Designing a minibinder against a DUF2383 protein

The surface our binder covers is a helical stretch and the loop leading into it, on a DUF2383 domain-containing protein from Truepera. The loop is rich in charge, while the helix offers alanines, larger hydrophobic side chains and a tryptophan among its polar residues. The binder has 94 residues in four helices. All structures and binding effects here are computed, not measured in a laboratory.

Target sequence: MADNSEVIKALNYLIGTCIDGENGYREAADEATSQELKTRLLHLGQQRATFRGELEQEVLRLGGDPKERGSAGAALHRAWINVRDAITGKDDEAILAESQRGERAALDNYEDVLKRDLPAHLKELVARQHEAIQQSYNELQSRQRAS

Starting binder: LSPAERRTLARILELQDGIERAANAGDVDAMAREVDALVRAGRLLRDRRHAEALKNGLRQGIELVEGMVPDADDPEQFRRFVEFLKEALRRLTQ

Modelled complex:
């Protein structure tokens, strides 16, 4: 039986996931050399900002406090950018591959939350966001194959 | 870049993602396992630039997470994350 406390925790977990994605896409866009890739990465970041806002509204409706800051994972992600740059260099193919790994991680987090006992309307919201992320992930893979 | 170094670097990137997930989940046991694996993989790096990049990333991670402790929902958990990262840095510096 899920109570509001457990539902709020699940939604805040996804809010943290969206914050991480937002930051990750912004940093990836800064590093990308192709204008087309920069524009696409910025659009994906905006998608995550939109999803964060939707989840924040639901946390507020439940009487909870939405996450306002990145998690420890977001802080570590920033630290890892320098490691990744030193290892892979700035290269649009590597940036694409990194973005795909980040999308897979986000999909895993959404899938974990979808297994929880959520009210139907929240399950529908999370499922819609998951589907949109899946479509974005598939599109990233398609462009990598085409190039 | 040698095939062995490439495989080690790929493994390190996977472990970094796992550490981020453990941190987001507040999973102290997973964090300890992933950090320990990161140290073992890092010791296999033969290129000094790669080894120094990993250590610099740990230094930056320590600083950023330490800065978040006062505002954290669970400051003791964040302090434990910092200690795992500090121990990793010590092991890679020896």

Each round mutates the best design so far. Target residues are called out as such, and all others are the binder's.

Round 1. True or false: Q16→S + F81→Q weakens predicted binding.

Result: True, it is predicted to weaken, and the starting design stays. Q16 lay against target W80, while F81 had no steady contact, and the variant cannot be placed reliably. Serine may be too short, or losing phenylalanine may unsettle the binder's fold.

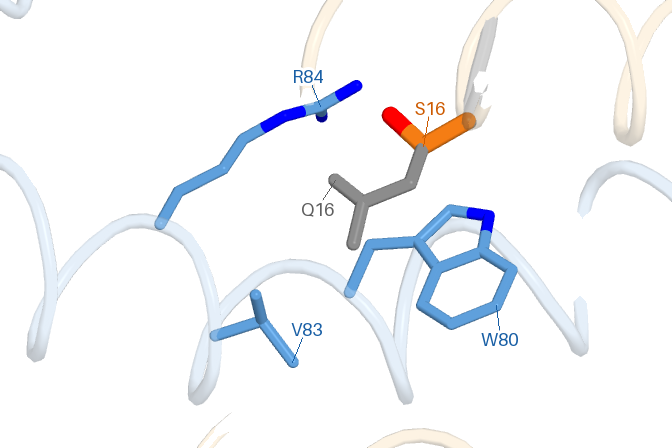
Q16→S overlaid on the earlier pose, with the old side chain gray, the new one orange, and target W80, V83 and R84 blue. These views use one predicted model apiece and draw its polar contacts as dashes; some don't hold up in repeat predictions, and the text doesn't count them.

Round 2. Would R43→K + L64→E tighten or loosen the grip?

Result: Tighten it, by prediction, and both mutations carry forward. Position 43 makes no steady contact either way. L64 rested on target A75, which E64 only grazes. Glutamate may suit the nearby positive charge of target R78, but the contacts alone do not explain the gain.

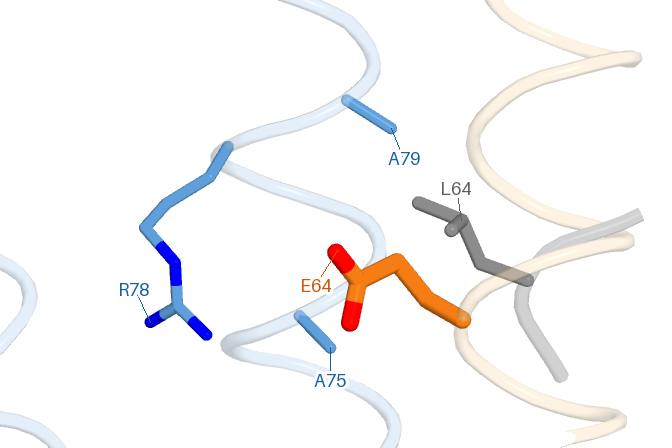
L64→E with target A75, R78 and A79.

Round 3. Quick check on L13→W + D17→W: gain, loss, or wash?

Result: A large predicted loss. L13 nestled against target R84 and I87, and D17 formed a salt bridge with that same arginine. With two tryptophans, no dependable binding arrangement emerges. Added bulk and lost charge could both contribute.

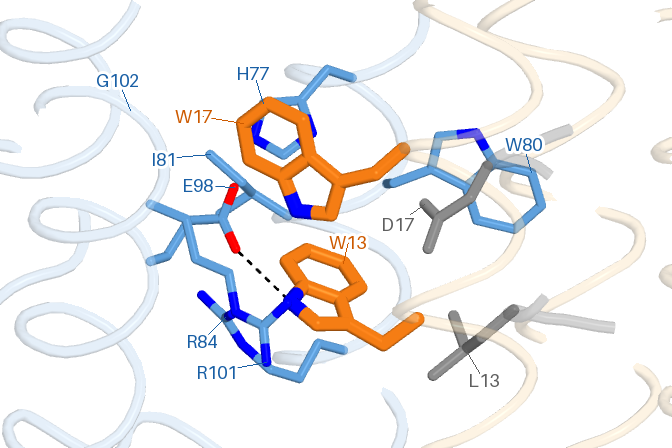
L13→W + D17→W with target residues including W80, R84, E98 and R101.

Round 4. Would L13→S + E64→N hurt the binder's grip?

Result: Yes, predicted binding is far weaker. The binder's placement becomes uncertain. Serine probably cannot replace leucine's packing against target R84 and I87, and asparagine removes the negative charge beside target A75.

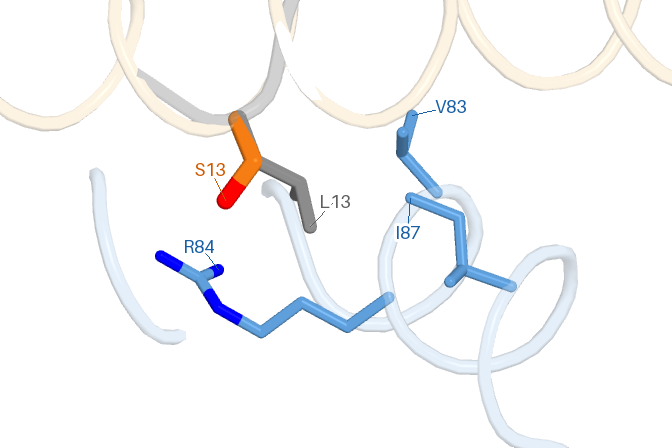
L13→S overlaid on the earlier pose, with target V83, R84 and I87.

Round 5. True or false: L58→H + F78→I makes a weaker binder.

Result: True, much weaker in the prediction. L58 pressed against target W80 and F78 against target A72, but the variant has no trustworthy pose. A more polar residue beside the tryptophan and a missing aromatic ring are both plausible causes.

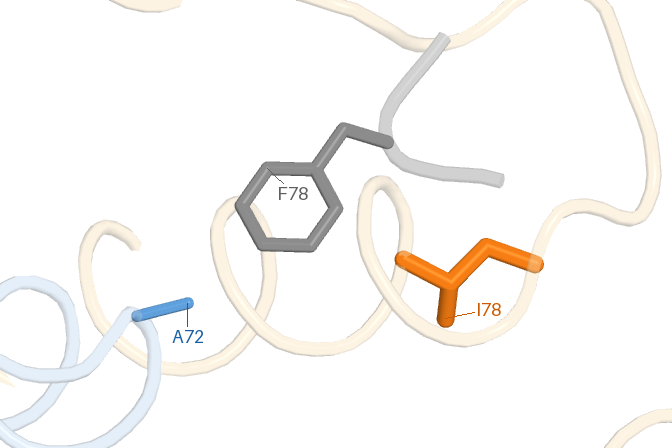
F78→I overlaid on the earlier pose, with target A72.

Round 6. Would D17→Y + E64→R tighten or loosen the hold?

Result: Loosen it, as modelled. Position 17 trades its salt bridge with target R84 for a hydrogen bond to target E98 and packing against target E98 and R101. R64 lies on target A75 and A79 but brings its positive charge close to target R78, and A53 leaves target N82. The new packing apparently cannot repay the poorer charge pairing.

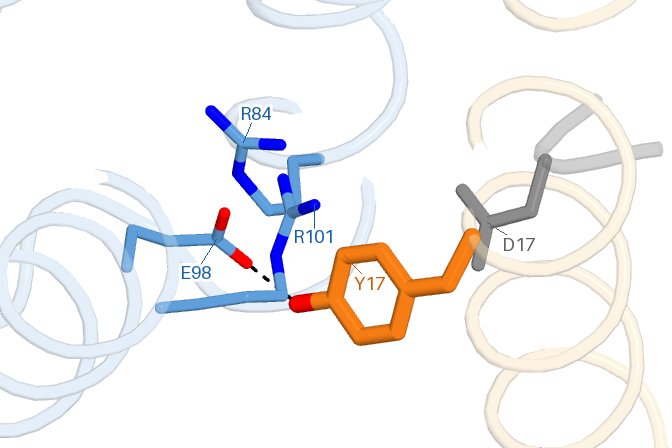
D17→Y with target R84, E98 and R101.

Round 7. What about Q60→D + E64→N: gain, loss, or wash?

Result: A predicted loss. D60 keeps glutamine's contact with target A79, and N64 sits more firmly on target A75, hydrogen bonding to its backbone. These contacts do not explain the decline, though position 64 has again lost its negative charge.

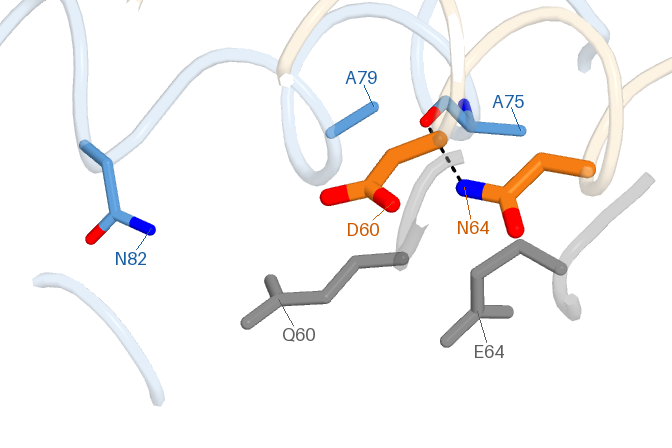
Q60→D + E64→N with target A75, A79 and N82.

Round 8. Would I19→R + L58→M hurt binding?

Result: Yes, it is expected to weaken greatly. I19 brushed target L76 and W80, and L58 supported that tryptophan. Now no convincing pose is found. Arginine's charge may be unwelcome on this hydrophobic patch, but methionine could share the blame.

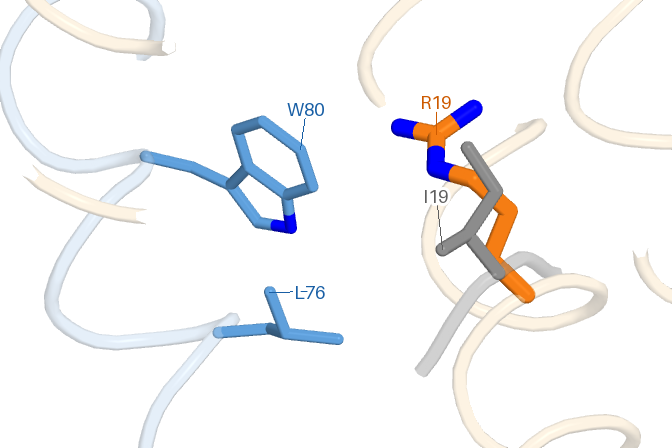
I19→R overlaid on the earlier pose, with target L76 and W80.

Round 9. True or false: I19→L + G67→D weakens the binder's hold.

Result: True, the computed hold weakens. L19 settles onto target L76, while D67, like glycine, only skims target R69. L38 and L54 reach target W80, and E64 gains a salt bridge with target R78. However, E20 loses its hydrogen bond and packing with target W80, and V65 leaves target L76. Those losses may outweigh the gains.

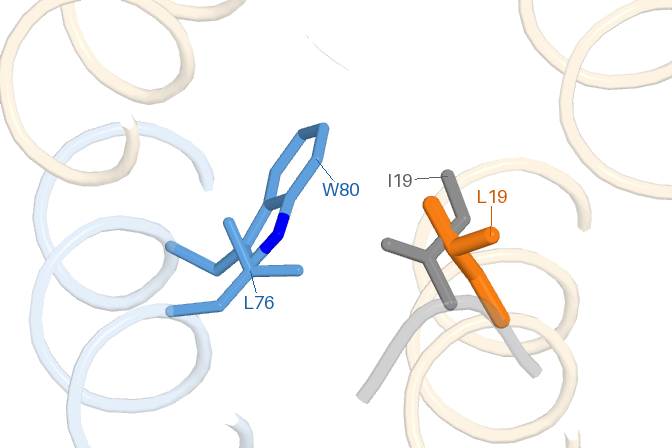
I19→L with target L76 and W80.

Round 10. Would E20→T + D71→E tighten or loosen the grip?

Result: Tighten it greatly, by prediction, making this the best design so far. T20 keeps the hydrogen bond to target W80 and the contact with target G73, giving up target H77 and the packing on the tryptophan. D71 had a salt bridge with target R69. The longer E71 pairs with target K67 instead, lies along the loop, and hydrogen bonds to the backbone of target E68 and R69, though still near the like charge of target E68.

Elsewhere, Q16 gains a backbone hydrogen bond with target W80, I12 and Q16 reach target V83, and N24 loses its hydrogen bond to target S71. Longer reach at the loop and less bulk at the helix may seat the binder better, but we cannot separate their effects.

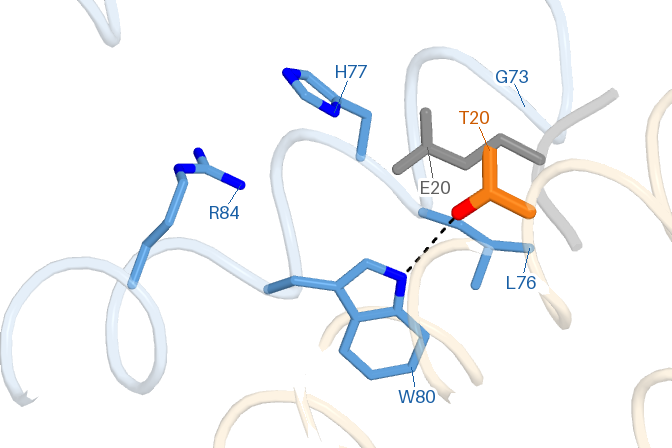
E20→T with target G73, L76, H77, W80 and R84.

Round 11. Quick check on V39→A + G67→D: gain, loss, or wash?

Result: A loss in predicted binding. Position 39 has no steady target contact before or after. D67 moves against target R69 and A23 meets target A72, while I12 leaves target V83. The contacts offer no clear cause.

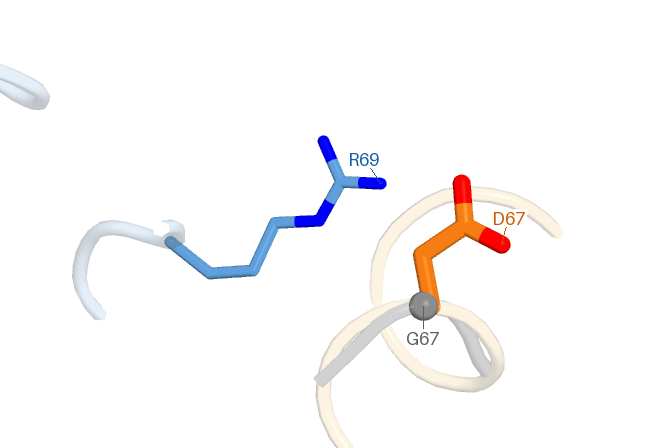
G67→D with target R69.

Round 12. Would M31→F + F78→Y hurt the grip?

Result: No, it is predicted to improve, and both mutations carry forward. M31 had no steady contact, whereas F31 reaches target L76. Y78 keeps the ring against target A72 and adds a hydrogen bond to its backbone. V65 gains target A72 and M68 gains target G70, and E71 escapes the like charge of target E68. Against this, I12 leaves target V83 and N24 loses its bond to the backbone of target G73. Either aromatic residue, or both, could account for the gain.

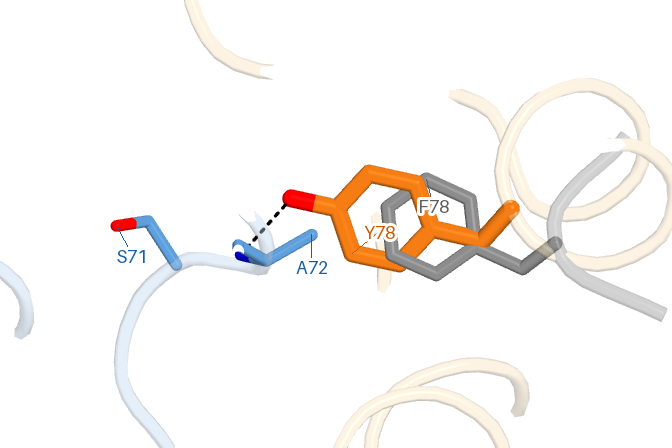
F78→Y with target S71 and A72.

Round 13. True or false: L58→M + L85→H makes a weaker binder.

Result: True, far weaker as modelled. M58 only grazes target W80, where leucine sat firmly, and H85 presses a polar ring against target L76, which L85 hardly reached. Q16 and T20 lose their hydrogen bonds with target W80, and A53 leaves target N82. This suggests that the fit around the tryptophan has been disturbed.

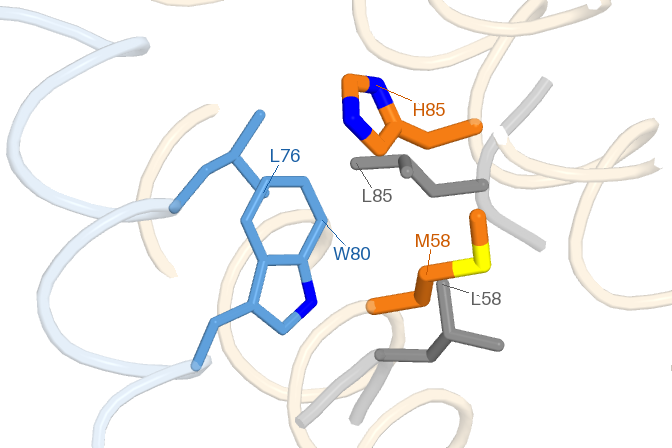
L58→M + L85→H with target L76 and W80.

Round 14. Would V65→L + G67→D tighten or loosen the hold?

Result: Loosen it, according to the prediction. L65 keeps valine's contacts with target A72 and L76. D67 gains packing and a salt bridge with target R69 but loses glycine's backbone hydrogen bond to it. F31 leaves target L76 and Y78 loses its bond to target A72, although L54 reaches target V83. The larger side chains may be displacing their neighbors.

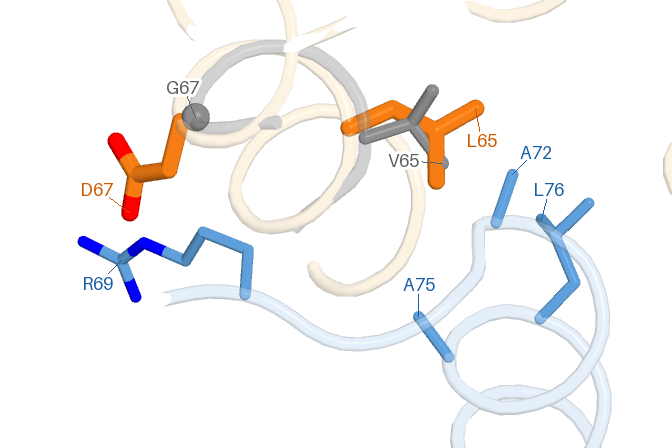
V65→L + G67→D with target R69, A72, A75 and L76.

Round 15. Consider G61→V + G67→D: gain, loss, or wash?

Result: A predicted loss. G61 lightly touched target L76 and A79, while V61 packs against target A75 and L76. D67 again replaces the backbone bond to target R69 with packing. I19, H50 and Q60 gain contacts, but L13, Q16 and F31 lose target I87, V83 and L76, respectively. Filling the space beside these glycines may shift the whole interface.

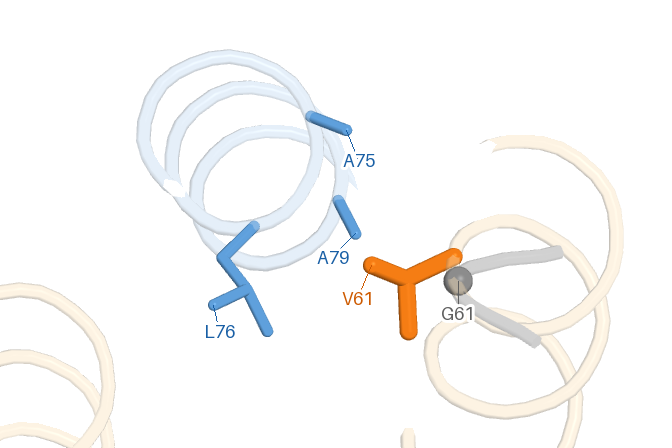
G61→V with target A75, L76 and A79.

The best design overall comes from round 12 and carries R43→K + L64→E + E20→T + D71→E + M31→F + F78→Y. It is predicted to bind far better than the start, with a confidently modelled interface.

Final binder: LSPAERRTLARILELQDGITRAANAGDVDAFAREVDALVRAGKLLRDRRHAEALKNGLRQGIEEVEGMVPEADDPEQYRRFVEFLKEALRRLTQ

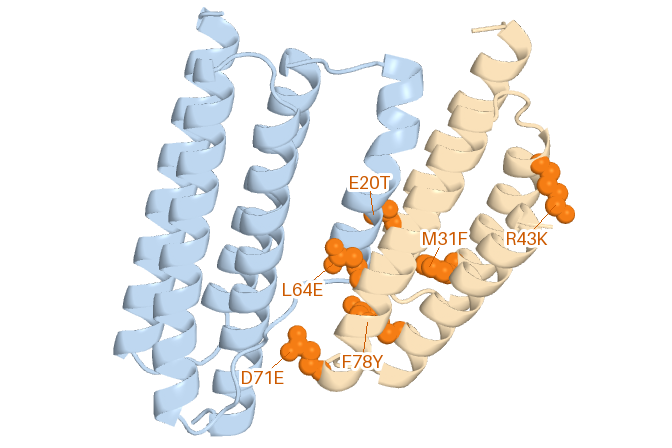
The final complex, with the target pale blue, the binder pale orange, and side chains that differ from the start as orange spheres.

So what does this target want? Because mutations came in pairs, preferences at single positions are inferences. The predictions favor surrounding target W80 with aliphatic I19 and L58 and with hydrogen bonds from Q16 and a compact T20. Along the target helix they favor hydrophobic cover: L9 and L13 at target I87, F31 and V65 at target L76, and Y78 at target A72, where tyrosine can also bond to the backbone. They favor glutamates at 64 and 71, facing target R78 and K67, with M68 and G67 lying against the loop.

The predictions argue against replacing L13 or L58, putting polar or charged residues at 19 or 85, and giving up the negative charge at 17 or 64. They also favor leaving glycine at 61 and 67. Every variant with aspartate at 67 fares worse, even one that gains a salt bridge, so weigh each new contact against the ones it displaces.